Side-chain replacements in a minibinder against a CN hydrolase domain-containing protein

The target is a CN hydrolase domain-containing protein from Actinomycetes, possibly a single domain of it, with this sequence: MSLFRGARTRLAALQMRIEPGQRDENLARAAKLLSTAREREADLACLPATFATGLNFPTLRTDATAEDGPVVEFLAEQARTLGMHIAAGVLLSSGRDLYDAAVLVGPGGDPLGWYHRACVWAGESEYISTGSPGEVIDTPVGRIGLQVSYDLRFPEASRQYLAQDADLVVCVANLFGPFSHPLRSVCRARAADNECALVFASGVGENRFANMTYVGRSMIVDGLVQDAREDQDADVLAEAAPGSQETVIDADVHWRQRRKVRAGLPFHDDLRSTWTTIHGGRA

The binder is a 91-residue minibinder with this starting sequence: MSPFEEIEALINEHAPDNKEALERFQKVLKDHEELAKKSPEAEEAIKGFVFFLKQFKAFQHLYGTTTPTDIAKNVIKYMEFFAEQLKKKLS

In silico complex, binder last:
Amino acid sequence: MSLFRGARTRLAALQMRIEPGQRDENLARAAKLLSTAREREADLACLPATFATGLNFPTLRTDATAEDGPVVEFLAEQARTLGMHIAAGVLLSSGRDLYDAAVLVGPGGDPLGWYHRACVWAGESEYISTGSPGEVIDTPVGRIGLQVSYDLRFPEASRQYLAQDADLVVCVANLFGPFSHPLRSVCRARAADNECALVFASGVGENRFANMTYVGRSMIVDGLVQDAREDQDADVLAEAAPGSQETVIDADVHWRQRRKVRAGLPFHDDLRSTWTTIHGGRA
Amino acid sequence: MSPFEEIEALINEHAPDNKEALERFQKVLKDHEELAKKSPEAEEAIKGFVFFLKQFKAFQHLYGTTTPTDIAKNVIKYMEFFAEQLKKKLS
């Protein structure tokens, strides 16, 4: 072990089975996976989108919970007990609005920030409200931007965090298999395009009433430039095997070292200069 | 068109010649209509089932060899499950 590498942050993605509408069963599953993440010394554990209930349209109103409801109380208790940061998806009610949301909870149990999925699929807008642009959450375990599921398909949803100096994008997800290709390539591209690390924390399980299976395929990638001549997949730090199994994947990142390397690269300056010129500005 | 009329039209479209499925559907639709008199959750669920049937219709090619009749049967099963759960909650 190198004593000269500076402090590391251990990231975990918790690929859990989600039973639609079965909050207590899903919370029990999440608790076991969070305990595993703690045993592996994770600093940040990431749960899927809507991990407590899934996104089940016939029961959305019943499944949704407030910011001070039982799902957030569960996350707070787990974060305190395990001494970890937790990112997770919450089907959130706020007045009449429902959001497919992500929350980051600190080890003191307090929510540190929220993000509401910005990009809604097809007719979902009749049920799920669109969110606002995200804000980076500055924490001891990284400067974190949140995303939910479909947001990943839009480069803009990751790019919004670049100007805010994000270290890490956490995408909590719950995607059906048929809508997921080419997920591996997209995760890697979002990280590379923004010189950030990315965690894709994705659920598994079946909804046989909808004849659909959740994709899983959780990943941890590091988009910072590296020499790929020996390993074309050197940016993939961890990934779940294909299939429907629950698993915990984890990987280390070194934010101080990454920030120094990134600051020495021209990407931010070249991006701002180039886009300003292209969009009609003569700055 | 009410959500109850809309789901009836969609189920008939998906399983037009399946008498057994249509009989099951009519029974559970009546249950939902009665439950809707007691709880808004019953009508909200019907709206969600309608959304799913429309999504399947629009994106059927992504469902592999799943047929419209397969989807109708699955929706009917889920309607039955939901009605049973709501009856327990209200009793």
């Amino acid at each position: 072990m190198s004593l000269f590498r500076g402090a590391r942050t251990r990231l975990a993605a918790l690929q859990m089975r989600i039973e639609p509408g079965q909050r207590d069963e899903n919370l029990a599953r999440a608790a076991k996976l969070l305990s595993t993440a703690r045993e592996r010394e994770a600093d940040l554990a990431c749960l899927p989108a809507t991990f407590a209930t899934g996104l089940n349209f016939p029961t959305l109103r019943t499944d949704a919970t407030a910011e001070d409801g039982p799902v957030v109380e569960f996350l707070a208790e787990q974060a305190r007990t395990l001494g970890m940061h937790i990112a997770a998806g919450v089907l959130l009610s706020s007045g009449r609005d429902l959001y497919d949301a992500a929350v980051l909870v600190g080890p003191g149990g307090d929510p540190l920030g929220w993000y509401h999925r910005a990009c809604v699929w097809a007719g979902e807008s009749e049920y799920i409200s669109t969110g606002s642009p995200g804000e980076v959450i500055d924490t001891p375990v990284g400067r974190i931007g949140l995303q939910v599921s479909y947001d990943l398909r839009f480069p803009e949803a990751s790019r919004q965090y670049l100007a805010q100096d994000a270290d890490l994008v956490v995408c909590v997800a719950n995607l059906f298999g048929p809508f997921s290709h080419p997920l591996r390539s997209v995760c890697r591209a979002r990280a590379a395009d923004n010189e950030c690390a990315l965690v894709f924390a994705s659920g598994v399980g079946e909804n046989r009433f909808a004849n659909m299976t959740y994709v899983g395929r959780s990943m941890i990638v590091d988009g910072l430039v590296q020499d790929a001549r020996e390993d074309q997949d050197a940016d993939v730090l961890a990934e779940a095997a294909p299939g429907s199994q629950e698993t915990v994947i984890d990987a280390d990142v070194h934010w101080r070292q990454r920030r120094k390397v990134r600051a020495g690269l021209p990407f931010h300056d070249d991006l701002r200069s180039t886009w300003t010129t292209i969009h009609g500005g003569r700055a | 068109m009410s959500p109850f009329e809309e789901i009836e039209a969609l189920i008939n479209e998906h399983a037009p010649d399946n008498k057994e499925a249509l009989e099951r559907f009519q029974k559970v639709l009546k249950d939902h209509e009665e439950l809707a008199k007691k709880s808004p959750e019953a009508e909200e669920a019907i709206k969600g089932f309608v959304f799913f049937l429309k999504q399947f219709k629009a994106f059927q090619h992504l469902y592999g060899t799943t047929t419209p009749t397969d989807i109708a049967k699955n929706v009917i099963k889920y309607m039955e499950f939901f009605a049973e759960q709501l009856k327990k909650k209200l009793s």

The site on the target is built mostly from loops. It comprises N56 to T59 with the helical R61 and T62, W121 to G123 with the helical E124 and Y127, F176 with the helical P178 and F179, and a loop running from R208 to M212. The binder faces it with helix 3, helix 4 and the loop between them. Every structure and every effect on binding described here is predicted by computation, not measured. Each round edits the parent sequence, meaning the best design up to that point.

Round 1 tests E41T+F82W, and the variant is predicted to bind more weakly than the parent sequence. In the parent, E41 on binder helix 3 hydrogen-bonds to target T62, and F82 on helix 4 rests against target T59. The variant cannot be placed reliably on the target, so its contacts are unknown. Threonine may be too short or tryptophan too bulky, but the effects cannot be separated. Neither replacement is kept.

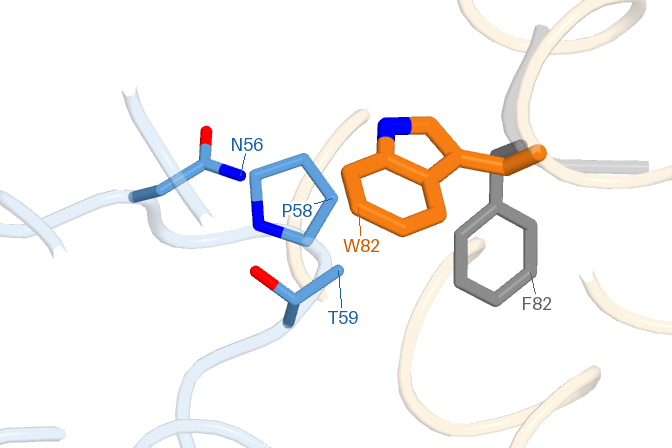
Binder F82W beside target N56, P58 and T59, with the old side chain gray, the new one orange and target residues blue. Throughout, dashed lines are the polar contacts of just the one model drawn; the text counts only contacts that most of the models share.

Round 2 places F59Y+Y78N in the parent sequence, where the pair seems unfavorable to predicted binding. Binder position 59 shifts from target W121 to A122. On helix 4, Y78 hydrogen-bonds to target N56, whereas N78 bonds to target R208 and still touches F209. Binder E41 also loses its bond to target T62. The new hydrogen bonds may not repay the loss of the old ones and of an aromatic ring, and the pair is dropped.

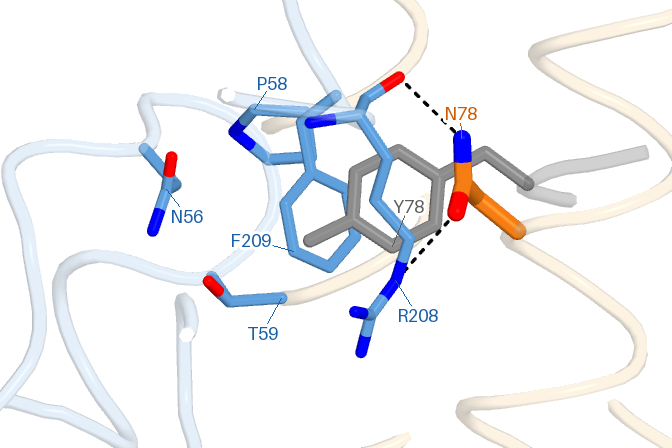
Binder Y78N with target N56, P58, T59, R208 and F209.

Round 3 introduces A45Q, and all told the variant is expected to bind the target more strongly. Both side chains lie against target P58 from helix 3, while new contacts appear on helix 4, between binder I71 and target N211 and between binder F82 and target F209. The longer glutamine plausibly covers more of the proline and adjusts how the binder sits. A45Q joins the parent sequence.

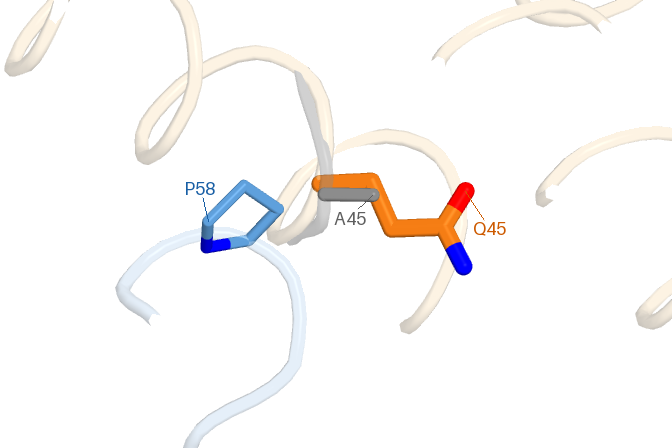
Binder A45Q with target P58.

Round 4 makes F82Y, with little or no computed consequence for complex formation. The added hydroxyl bonds to target N56, and the ring stays on P58 and T59 but leaves F209. Binder I71 gains target A210, while binder F52 leaves P58 and the hydrogen bonds from binder E41 and T66 disappear. Gains and losses appear to cancel, and F82 stays.

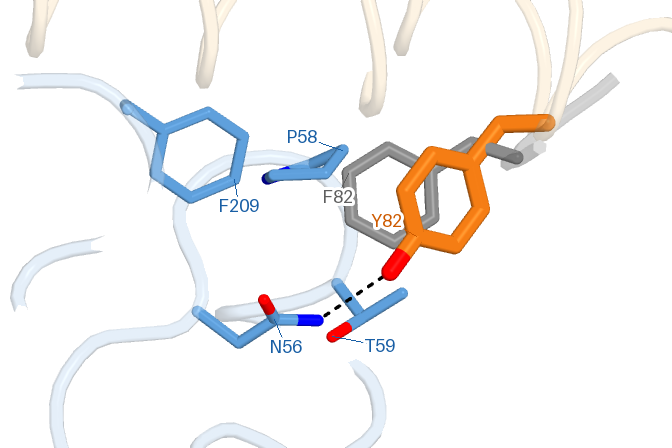
Binder F82Y with target N56, P58, T59 and F209.

In round 5, the Y63V replacement greatly reduces predicted affinity for the target. This binder loop position touches target M212 with either side chain. Binder Q55 gains a hydrogen bond to the backbone of target A122, but the helix 4 contacts that arrived with A45Q are lost. A small, branched valine probably cannot fill the space occupied by the tyrosine ring. Y63 is retained.

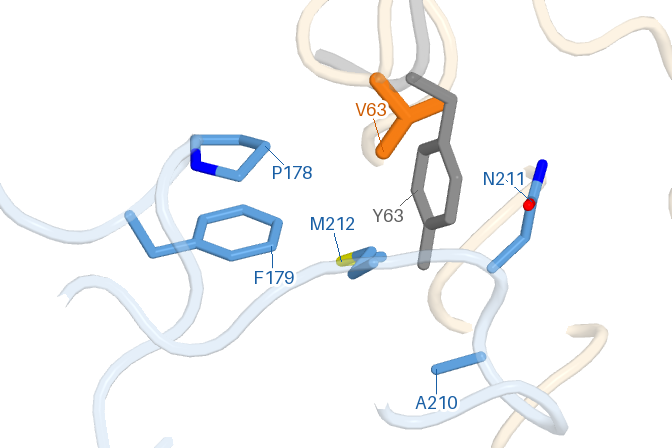
Binder Y63V with target P178, F179, A210, N211 and M212.

Carrying Y63M in round 6, the binder is modelled to bind far worse than the parent sequence. Methionine also reaches target M212, but binder F52 comes away from target F57 and P58. Since neither a short nor a long nonpolar chain stands in for tyrosine, its flat ring or its hydroxyl is likely what matters. The parent sequence is unchanged.

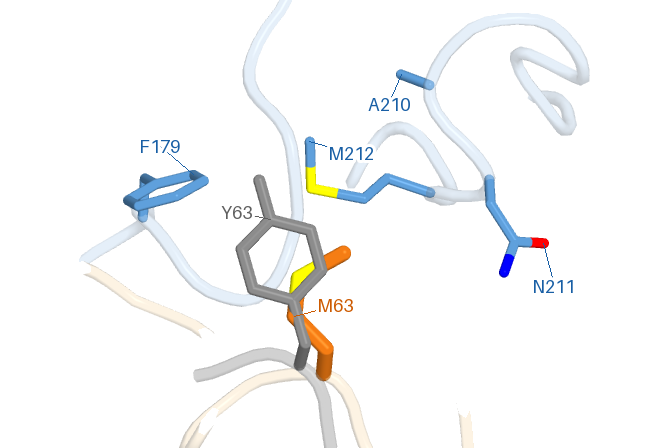
Binder Y63M with target F179, A210, N211 and M212.

Round 7 sets F51M against the parent sequence, and predicted binding is much weaker. F51 on binder helix 3 nestles among target F57, G123, E124 and Y127, and methionine keeps those neighbors. Binder Q55 gains target F57, but binder F52 loses F57 and P58, and binder T66 loses its bond to target N211. A rigid ring presumably fits between the target's aromatic side chains better than a flexible thioether. F51 stays.

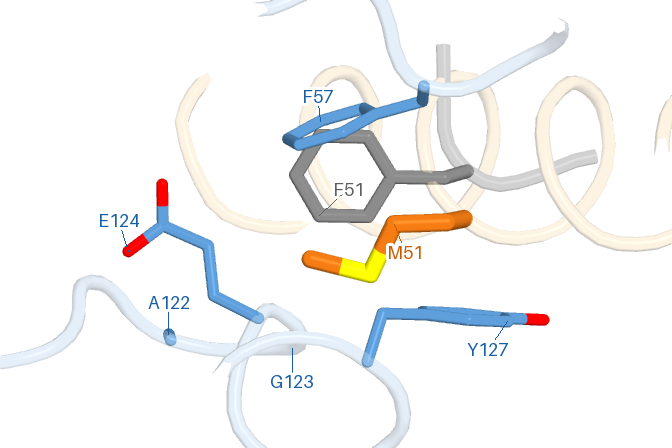
Binder F51M with target F57, A122, G123, E124 and Y127.

Round 8 introduces K47W+G48M, which appears strongly unfavorable to computed binding. On the parent's helix 3, K47 has a backbone hydrogen bond with target Y127, and G48 only grazes target F57, P58 and Y127. The variant's position on the target is too uncertain to interpret. Glycine may allow a close approach that methionine blocks, although the tryptophan could equally be responsible. Both replacements are discarded.

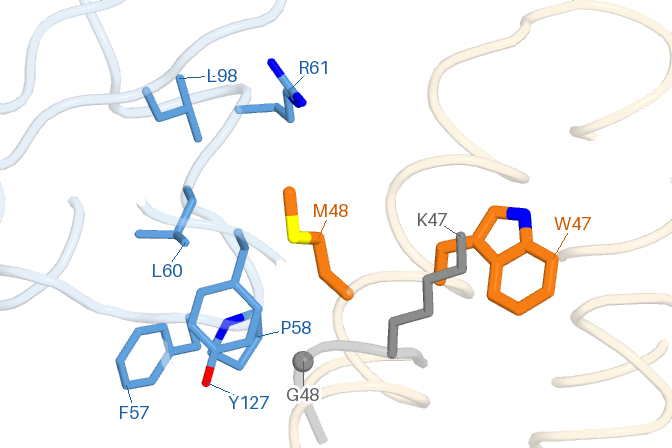
Binder K47W+G48M with target F57, P58, L60, R61, L98 and Y127.

Round 9 tests Q45F+F49R, and overall the variant is expected to bind the target much more weakly. Binder Q45 and F49, a helical turn apart, both lean on target P58 in the parent, and no dependable complex emerges for the variant. A charged arginine may suit the nonpolar proline poorly, or a ring at position 45 may crowd it. Neither is carried forward.

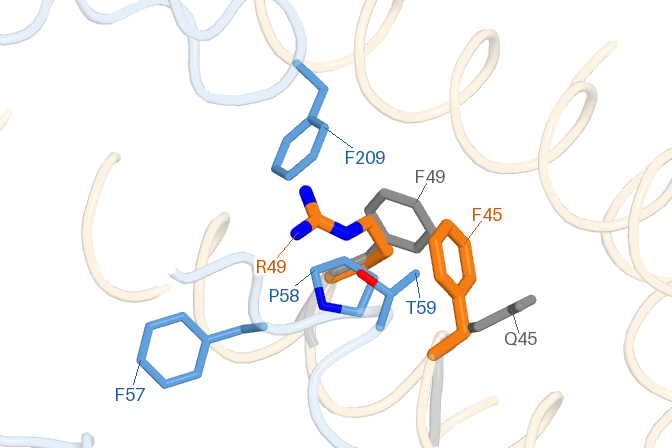
Binder Q45F+F49R laid onto the parent's pose, with target F57, P58, T59 and F209.

Round 10 makes L62M, and the predicted effect on complex formation is negligible. Near the end of binder helix 3, leucine touches target F179, and methionine touches P178 as well. Binder E44 also forms a salt bridge with target R61. The added contacts bring no clear benefit, which suggests that either medium-sized nonpolar side chain serves here. L62 remains.

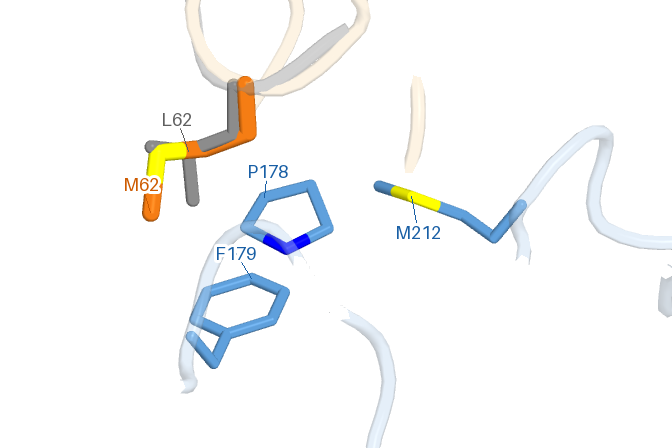
Binder L62M with target P178, F179 and M212.

In round 11, the E44I replacement reduces modelled affinity for the target. E44 on binder helix 3 lies against target R61, whereas isoleucine only brushes F57, P58 and R61. Hydrogen bonds from binder T66 to target N211 and from binder N74 to the backbone of target F209 are also lost. An acidic side chain probably complements the arginine better than a branched hydrocarbon does. The replacement is not kept.

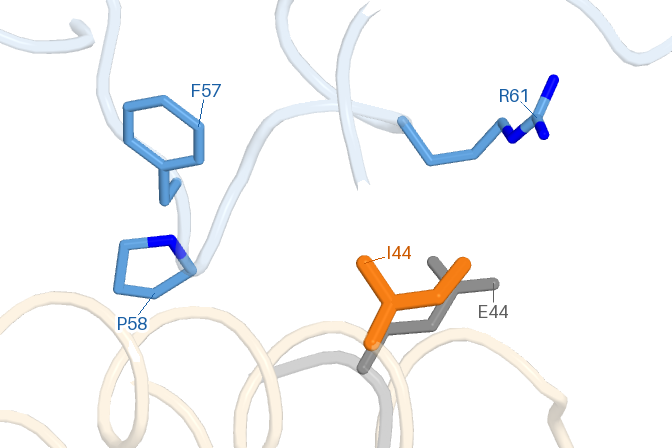
Binder E44I with target F57, P58 and R61.

With E44N+F51M in round 12, the binder is predicted to bind far worse than the parent sequence. Binder N44 still meets target R61, while M51 keeps target F57, E124 and Y127 but loses G123. Elsewhere, binder Q55 gains target F57, and binder E41, F52 and I71 part from target T62, P58 and N211, respectively. F51M alone gives a large drop in round 7 and could account for this one, leaving the effect of E44N unresolved. The pair is set aside.

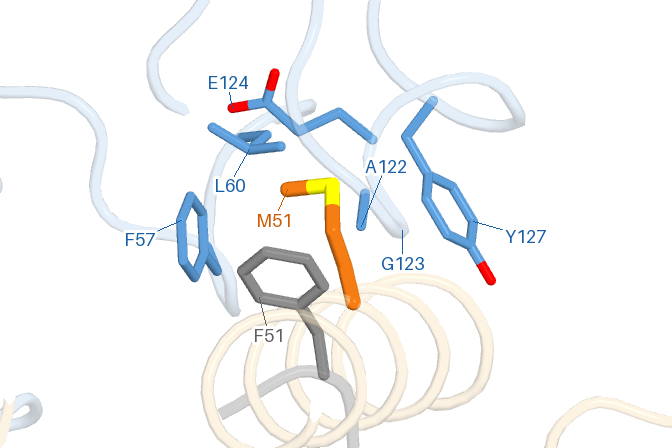
Binder F51M with target F57, L60, A122, G123, E124 and Y127.

Round 13 compares F52L with the parent sequence, and the variant is computed to bind more tightly. From binder helix 3, phenylalanine touches target F57, P58, F209 and A210. Leucine keeps only P58 and A210, and binder T66 loses its bond to target N211. The contacts do not explain the gain, though a smaller side chain may sit more easily between these target loops. F52L enters the parent sequence.

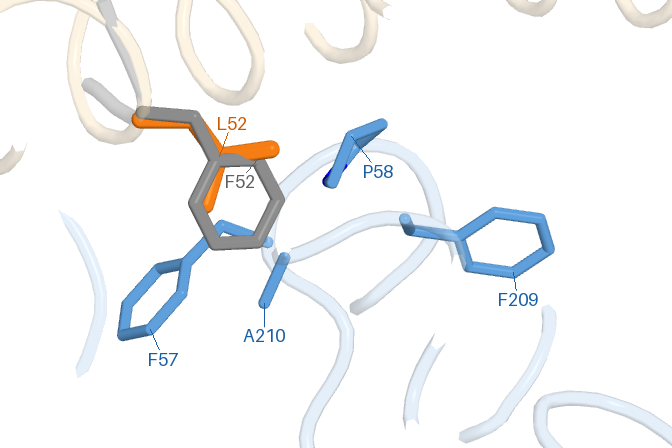
Binder F52L with target F57, P58, F209 and A210.

Round 14 places E44D+I71Y in the parent sequence, where the pair seems favorable to predicted binding. Binder D44 preserves both the negative charge and the contact with target R61. On helix 4, Y71 keeps the contact with target N211, extends onto A210 and hydrogen-bonds to that residue's backbone. These additions offer a plausible explanation, but neither replacement is tested alone, so the gain belongs to the pair. Both are carried forward.

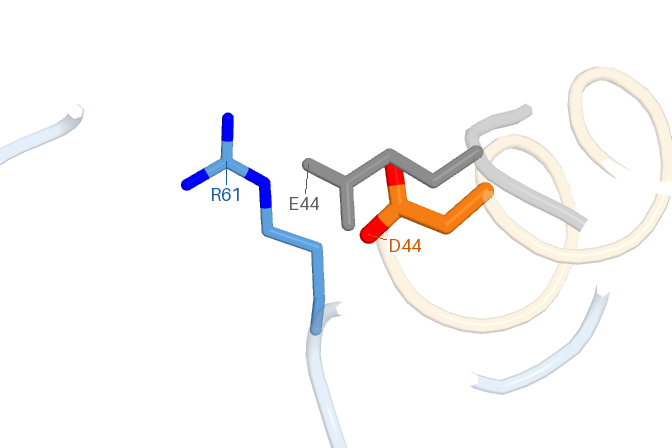
Binder E44D with target R61.

Round 15 tests F59Y alone, and all told the variant is expected to bind the target about as well as its parent. Either ring on binder helix 3 lies against target W121 and F179, so the hydroxyl appears to add little. This points toward Y78N as the liability in round 2, although the parent sequence has changed since then. F59 stays.

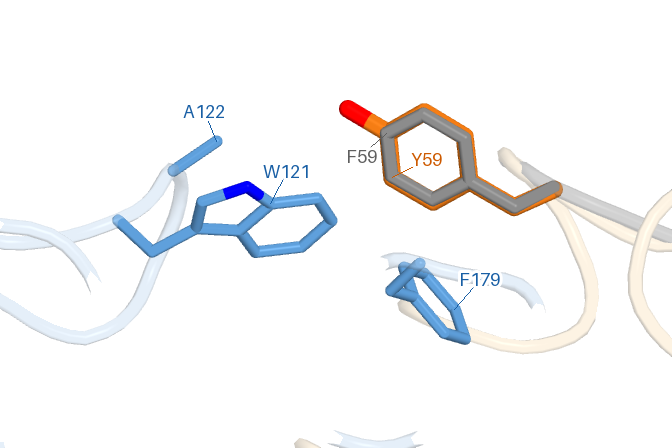
Binder F59Y with target W121, A122 and F179.

The best design of the series carries E44D+A45Q+F52L+I71Y, has a confidently modelled interface and is predicted to bind far better than the start. Its sequence is: MSPFEEIEALINEHAPDNKEALERFQKVLKDHEELAKKSPEAEDQIKGFVFLLKQFKAFQHLYGTTTPTDYAKNVIKYMEFFAEQLKKKLS

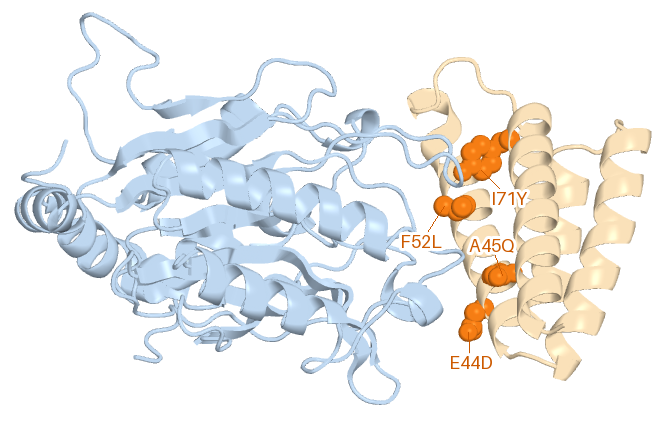
The whole final complex, with the target pale blue, the binder pale orange and the side chains that differ from the start as orange spheres.

For this target, the predictions favor a largely aromatic and nonpolar binder face supported by polar contacts. The clearest preferences are phenylalanine at binder position 51, among target F57, G123, E124 and Y127, and tyrosine at 63, against target F179 and M212. Around target P58, leucine is preferred to phenylalanine at binder position 52, and glutamine to alanine at 45, although Q45 is not among the final design's main contacts. An acidic residue at 44 suits target R61, and aspartate there is favored together with tyrosine at 71, beside target A210 and N211.

The predictions allow phenylalanine or tyrosine at binder positions 59 and 82, and leucine or methionine at 62. Binder E41, K47, G48, F49 and Y78 are best left in place, though each is tested only as part of a pair. The changes to avoid are trading the rings at 51 or 63 for aliphatic side chains, putting isoleucine at 44, and adding bulk at 47 and 48 together. An extra hydrogen bond or contact does not by itself mean stronger predicted binding.